An exposed leucine marks this site on a bacterial thioesterase. It sits on a strand, in a surface that also offers valines, a tyrosine, several basic side chains and a short glycine-containing loop. The binder was a nanobody, varied in rounds that each started from the best design so far, the current lead. All structures and outcomes here are computed predictions, plausible but never measured.

Target sequence: MFEKVIEPRVSETDGAGHINNTVIPVWFESGRDDIFRMFNPDLAFHDWHCVLLKMNVEYLAQLYYGKVVTVKTWISRIGNKSFEVYEEIHQGDSVCVKGRATYVNYHFDVQKSEPIPEHIREQLEAHLYDNKKTARE

Starting nanobody: ELQLVESGGGLVQAGGSLTVSCAASGDVHNILVMGWSRQAPGKERELVAEILSGGWPGYADTVKGRFTISRDNAKNTLYLQMNSLKPEDTAMYYCAALAFINGIEGEHWGQGTQVTVSG

Numbering runs sequentially along each chain and follows no antibody scheme.

## Round 1: F100T+E107W

The bottom line on F100T+E107W was poorer predicted binding. In the binder's CDR3, Phe100 had rested against target Arg77, while Glu107 had only grazed target Lys81. The variant could not be placed reliably, so neither change could be singled out. The starting design remained the lead.

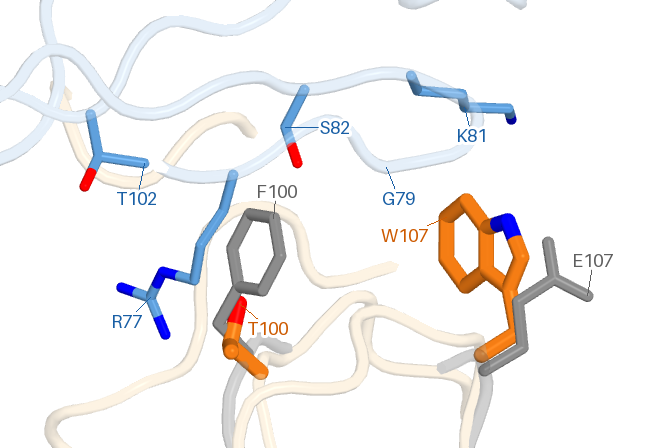
F100T+E107W overlaid on the earlier design's pose near target Arg77 and Lys81, with old side chains gray, new ones orange and target residues blue. Here and below, any dashes link polar atoms that lie close in one sampled model; the text follows the consensus of the predictions, so the two can differ.

## Round 2: V33L+E105D

When V33L+E105D was introduced, predicted binding declined. Val33 in CDR1 had touched target Val104. Glu105 in CDR3 had hydrogen-bonded to the backbone of target Asn80, Lys81 and Ser82, and to the Ser82 side chain. Aspartate keeps the charge but may fall short of those partners, although no dependable complex emerged to separate the two changes.

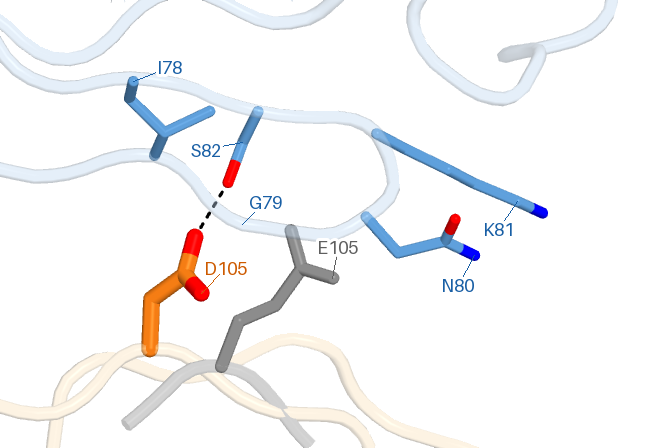
E105D beside target Gly79, Asn80, Lys81 and Ser82.

## Round 3: G54I

Put simply, G54I was predicted to make the binder stick far more tightly. Gly54 in CDR2 had scarcely reached target Leu53, whereas isoleucine nestled against it, probably burying exposed hydrophobic surface. Nearby, contact with target Val104 passed from binder Leu32 to binder Leu52. This variant became the current lead.

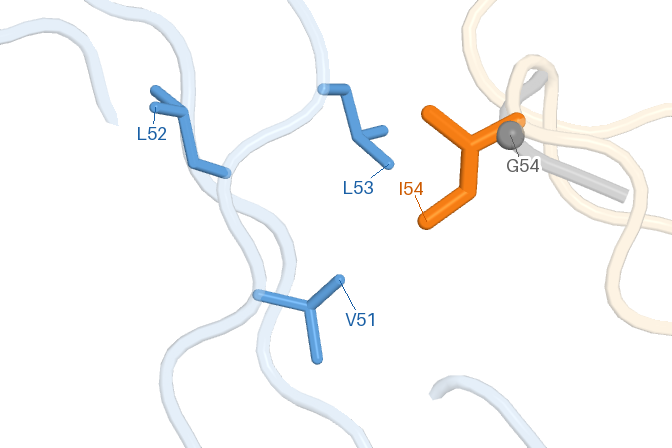
G54I beside target Val51, Leu52 and Leu53.

## Round 4: L32Y+I54V

For L32Y+I54V, the computed consequence was much worse binding. Leu32 in CDR1 had lain against target Leu53 and Thr102, and binder Ile54 against the same leucine. No trustworthy arrangement was found for the variant. Tyrosine may have been too bulky, valine too short, or both.

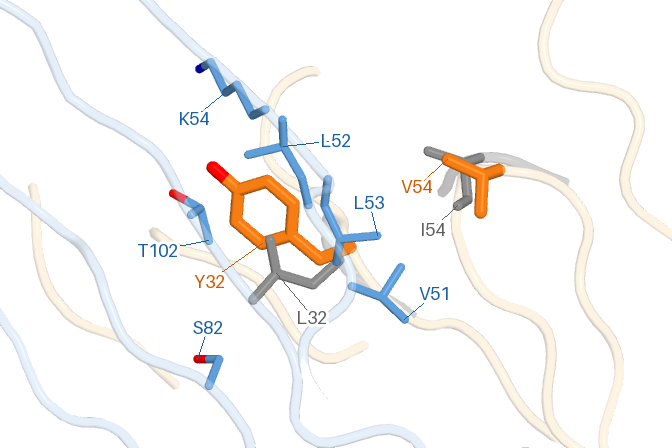
L32Y+I54V near target Leu53 and Thr102.

## Round 5: L52V+I54S

With L52V+I54S applied, the hold on the target was expected to weaken greatly. Leu52 in CDR2 had spanned target Leu53, Val104 and Tyr106, with binder Ile54 also covering Leu53. The model found no convincing fit. Shortening one side chain and making the other small and polar plausibly uncovered this hydrophobic patch.

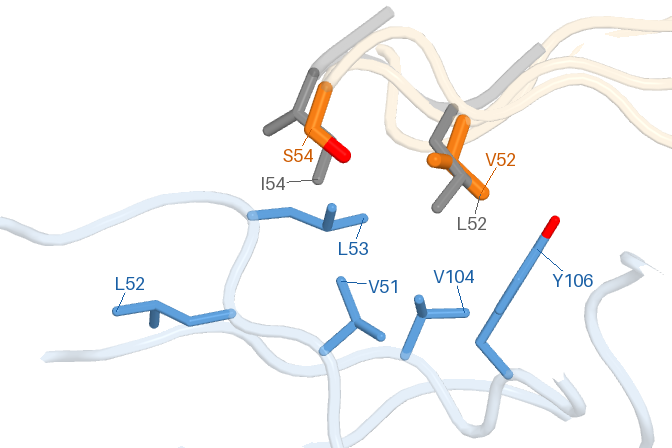
L52V+I54S near target Leu53, Val104 and Tyr106.

## Round 6: L32T

The verdict on L32T was much poorer predicted binding. Threonine in this CDR1 position still met target Leu53 but no longer reached Thr102. Two hydrogen bonds also disappeared, from the binder's Pro57 backbone to target Gln111 and from binder Glu105 to the target's Ser82 backbone. Leucine's longer, nonpolar side chain may therefore have helped seat the whole nanobody.

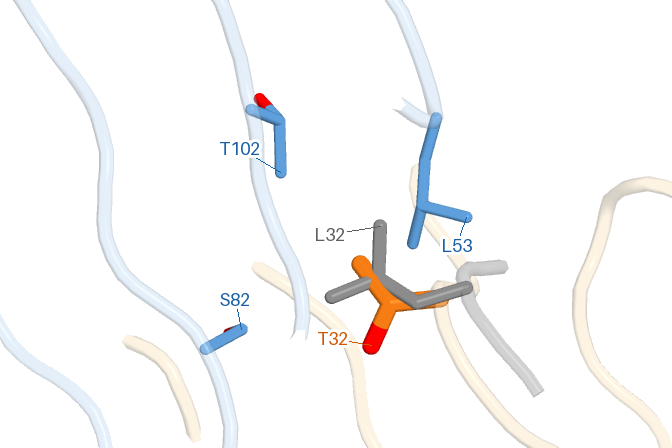
L32T beside target Leu53, Ser82 and Thr102.

## Round 7: W56I

When W56I entered the current lead, predicted binding held roughly steady. Trp56 in CDR2 had covered target Val51, Tyr106 and Phe108. Isoleucine kept only Tyr106, and binder Pro57 lost its hydrogen bond to target Gln111. The contacts did not explain why this cost so little. The change was not carried forward.

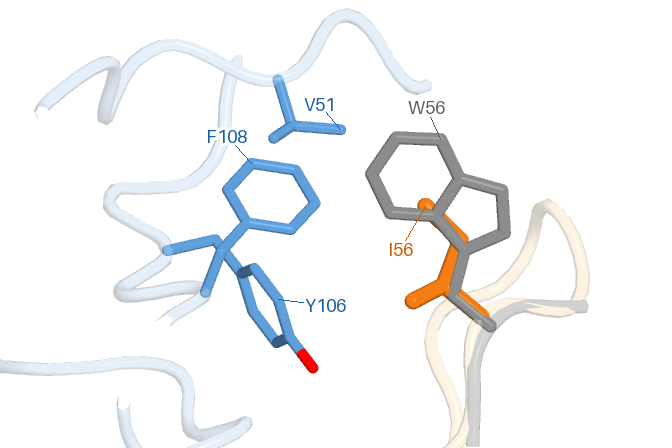
W56I beside target Val51, Tyr106 and Phe108.

## Round 8: E50S+G103D

In short, E50S+G103D made the modelled binder stick far less tightly. Glu50 in CDR2 had leaned on target Lys112 and hydrogen-bonded to the backbone and side chain of Ser113. Serine merely brushed target Gln111 and Lys112, and binder Leu52 lost target Val104. In CDR3, Asp103 formed a salt bridge with target Arg77, which glycine had hardly touched. A new charge pair thus did not guarantee a better design.

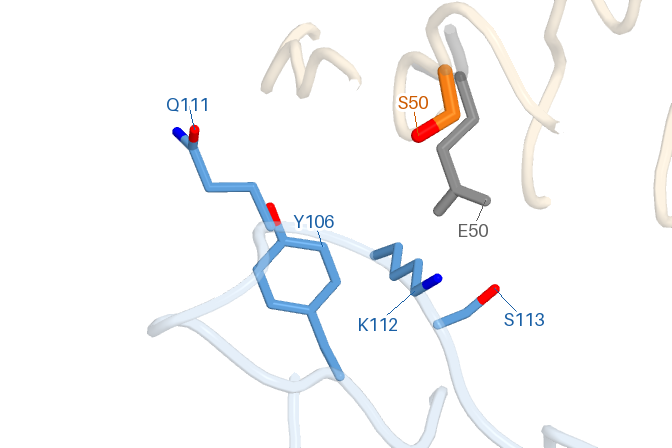
E50S near target Gln111, Lys112 and Ser113.

## Round 9: E105S

For E105S, the predicted consequence was a large loss of binding. Binder Glu105 had lain along target Gly79 and Asn80 while hydrogen-bonding to Asn80, Lys81 and Ser82. With serine, the nanobody had no reliable placement. A carboxylate suits a loop presenting backbone NH groups, and serine presumably lacked the reach and charge to replace it.

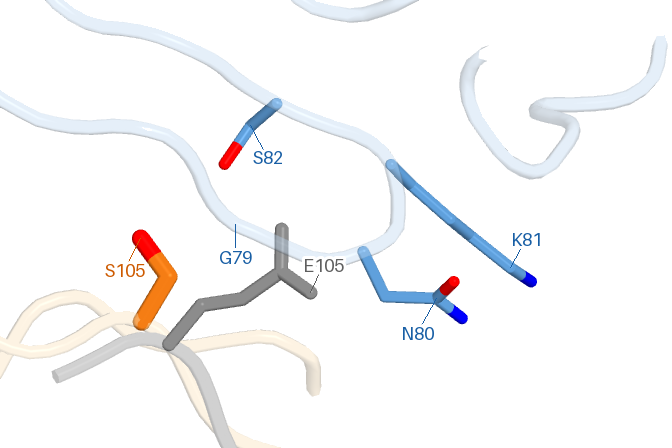
E105S overlaid on the earlier design's pose beside target Gly79 through Ser82.

## Round 10: V33N+E105Q

Once V33N+E105Q was applied, association with the target was expected to weaken sharply. Binder Val33 had only skimmed target Val104 and Ser113, while Glu105 had gripped the target's Asn80 loop. Glutamine matches glutamate's length but is neutral and swaps an acceptor for a donor. That may have mattered, but no credible complex emerged, and Asn33 could have contributed.

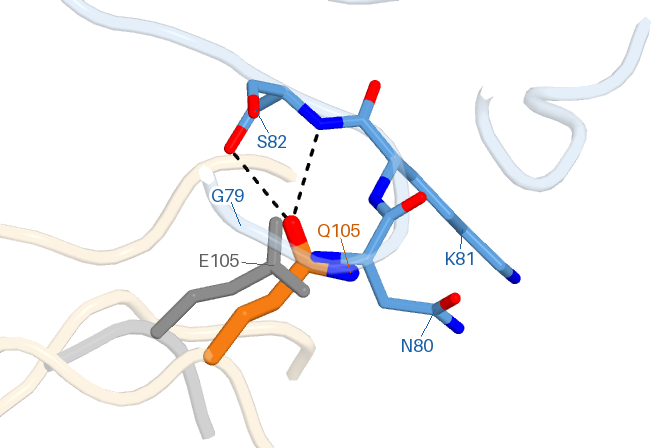
E105Q beside target Gly79, Asn80, Lys81 and Ser82.

## Round 11: E50D+E105Y

The bottom line on E50D+E105Y was far poorer computed binding. Both of these hydrogen-bonding binder glutamates were replaced, and the variant's position was left uncertain. Aspartate may have fallen short of target Ser113, while tyrosine's ring seemed ill suited to the backbone around target Asn80.

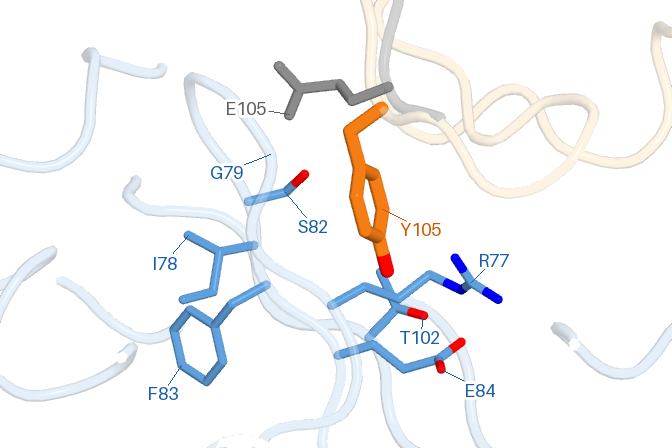
E105Y near target Arg77, Gly79 and Ser82.

## Round 12: L52Y

When L52Y was introduced, predicted binding declined steeply. Binder Leu52 had fitted among target Leu53, Val104 and Tyr106, and the model could not settle on a replacement arrangement. The likeliest reading was that this space could not accept a larger, rigid ring with a polar tip.

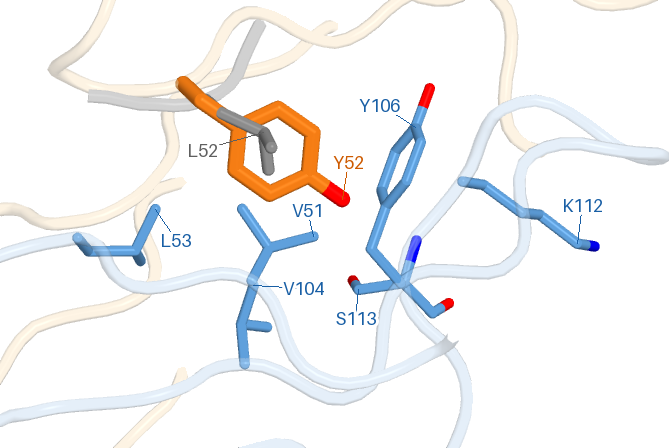
L52Y among target Leu53, Val104 and Tyr106.

## Round 13: V33I

Put simply, V33I was predicted to loosen the binder's hold. Like valine, isoleucine at this CDR1 position only grazed target Val104 and Ser113. Elsewhere, the binder's framework Leu47 and CDR2 Glu50 stopped pressing against target Lys112, and Pro57 lost its bond to target Gln111. The extra bulk may have shifted that edge of the interface in this lead.

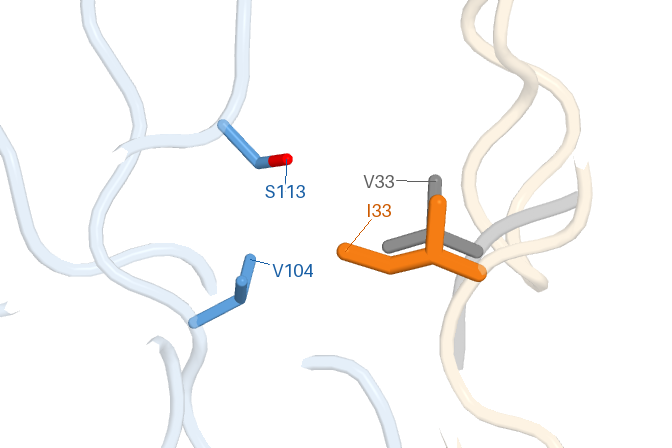
V33I near target Val104 and Ser113.

## Round 14: E50S

For E50S alone, the modelled consequence was worse binding. Serine gave up glutamate's hydrogen bonds to target Ser113 and only lightly met Gln111 and Lys112, probably for lack of reach. The decline was smaller than in round 8, suggesting that G103D had added to the harm there despite its salt bridge.

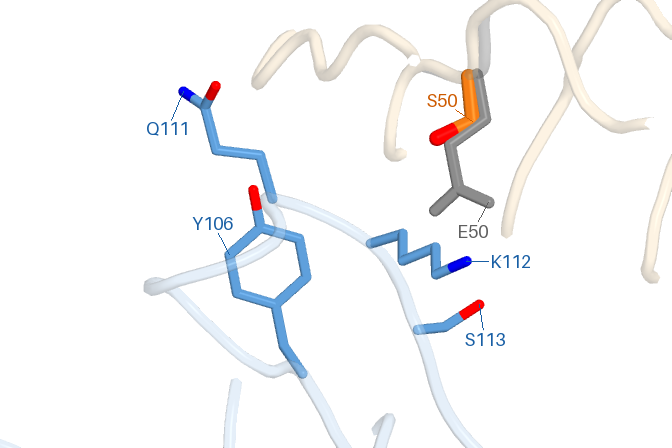
E50S beside target Tyr106, Gln111, Lys112 and Ser113.

## Round 15: H29D+F100V

With H29D+F100V applied, the hold on the target was expected to strengthen. Asp29 in CDR1, like histidine before it, hardly touched target Lys54, but neighboring binder Asn30 gained a hydrogen bond to that lysine. In CDR3, the smaller Val100 preserved contact with target Arg77. Negative charge near the lysine may have helped, although neither change was tested alone. Both passed into the current lead.

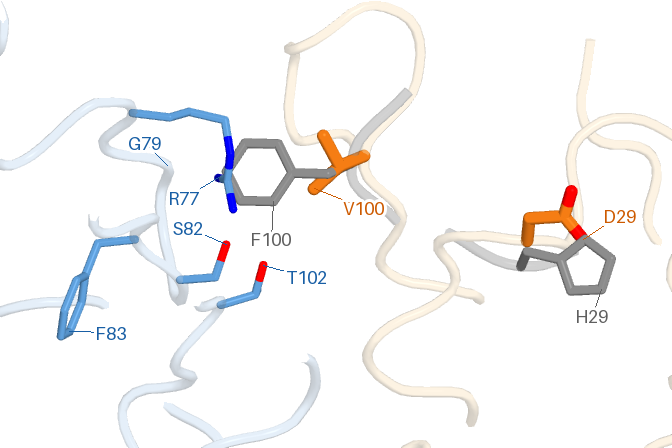
H29D+F100V, with target Arg77, Gly79, Ser82 and Thr102 drawn.

## Round 16: L52K+E105S

The verdict on L52K+E105S was much poorer predicted binding. Lysine put a charge where binder Leu52 had met target Leu53, Val104 and Tyr106, and serine removed the carboxylate that had held the target's Asn80 loop. No secure placement resulted. Since E105S had already been very costly alone, lysine's share remained unknown.

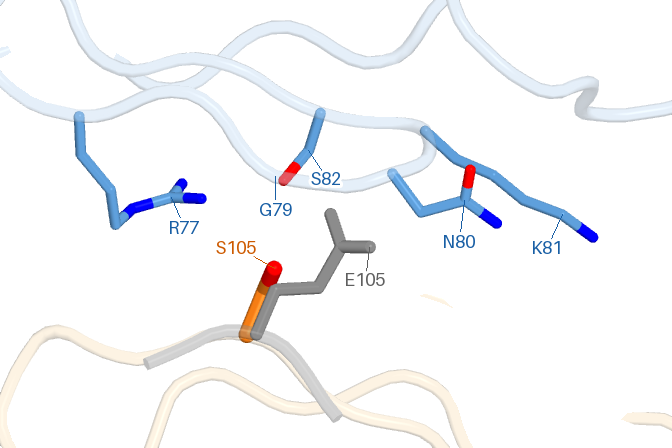
E105S overlaid on the earlier design's pose near target Arg77, Asn80 and Ser82.

## Round 17: V33I

When V33I was introduced into the updated lead, predicted binding stayed about level. Isoleucine again only skimmed target Val104 and Ser113, but the losses elsewhere seen in round 13 did not recur. Its effect apparently depended on the surrounding sequence. The lead kept valine.

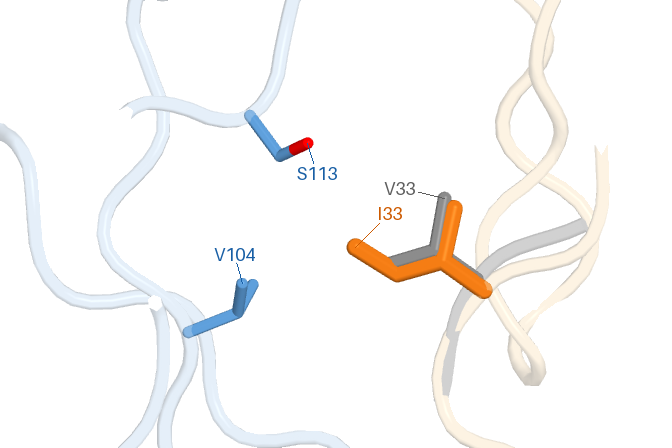
V33I beside target Val104 and Ser113.

## The resulting design

The best design carried H29D+G54I+F100V. It was predicted to bind far better than the start, with a confidently modelled interface.

Final nanobody: ELQLVESGGGLVQAGGSLTVSCAASGDVDNILVMGWSRQAPGKERELVAEILSIGWPGYADTVKGRFTISRDNAKNTLYLQMNSLKPEDTAMYYCAALAVINGIEGEHWGQGTQVTVSG

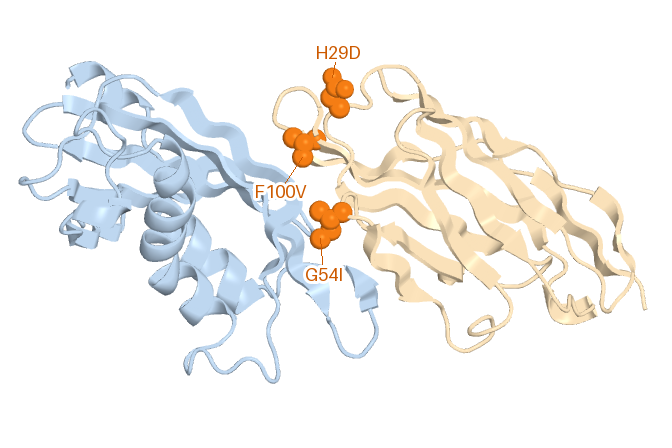
The whole final complex, with the target pale blue, the binder pale orange and side chains that differ from the start as orange spheres.

The predictions favored aliphatic cover for target Leu53 and its neighbors, supplied by binder Leu32, Leu52 and Ile54. They also favored two long, acidic anchors: binder Glu105 at target Asn80 through Ser82, and binder Glu50 at target Ser113. Binder Asp29 and Val100 were favored as a pair, near target Lys54 and Arg77 respectively. Binder Leu47, Pro57 and Leu98 made supporting contacts but were never varied.

Binder position 56 accepted either tryptophan or isoleucine, while enlarging Val33 brought no gain. The clearest things to avoid, according to the predictions, were threonine at binder position 32, tyrosine at 52, glycine at 54 and serine in place of either anchoring glutamate.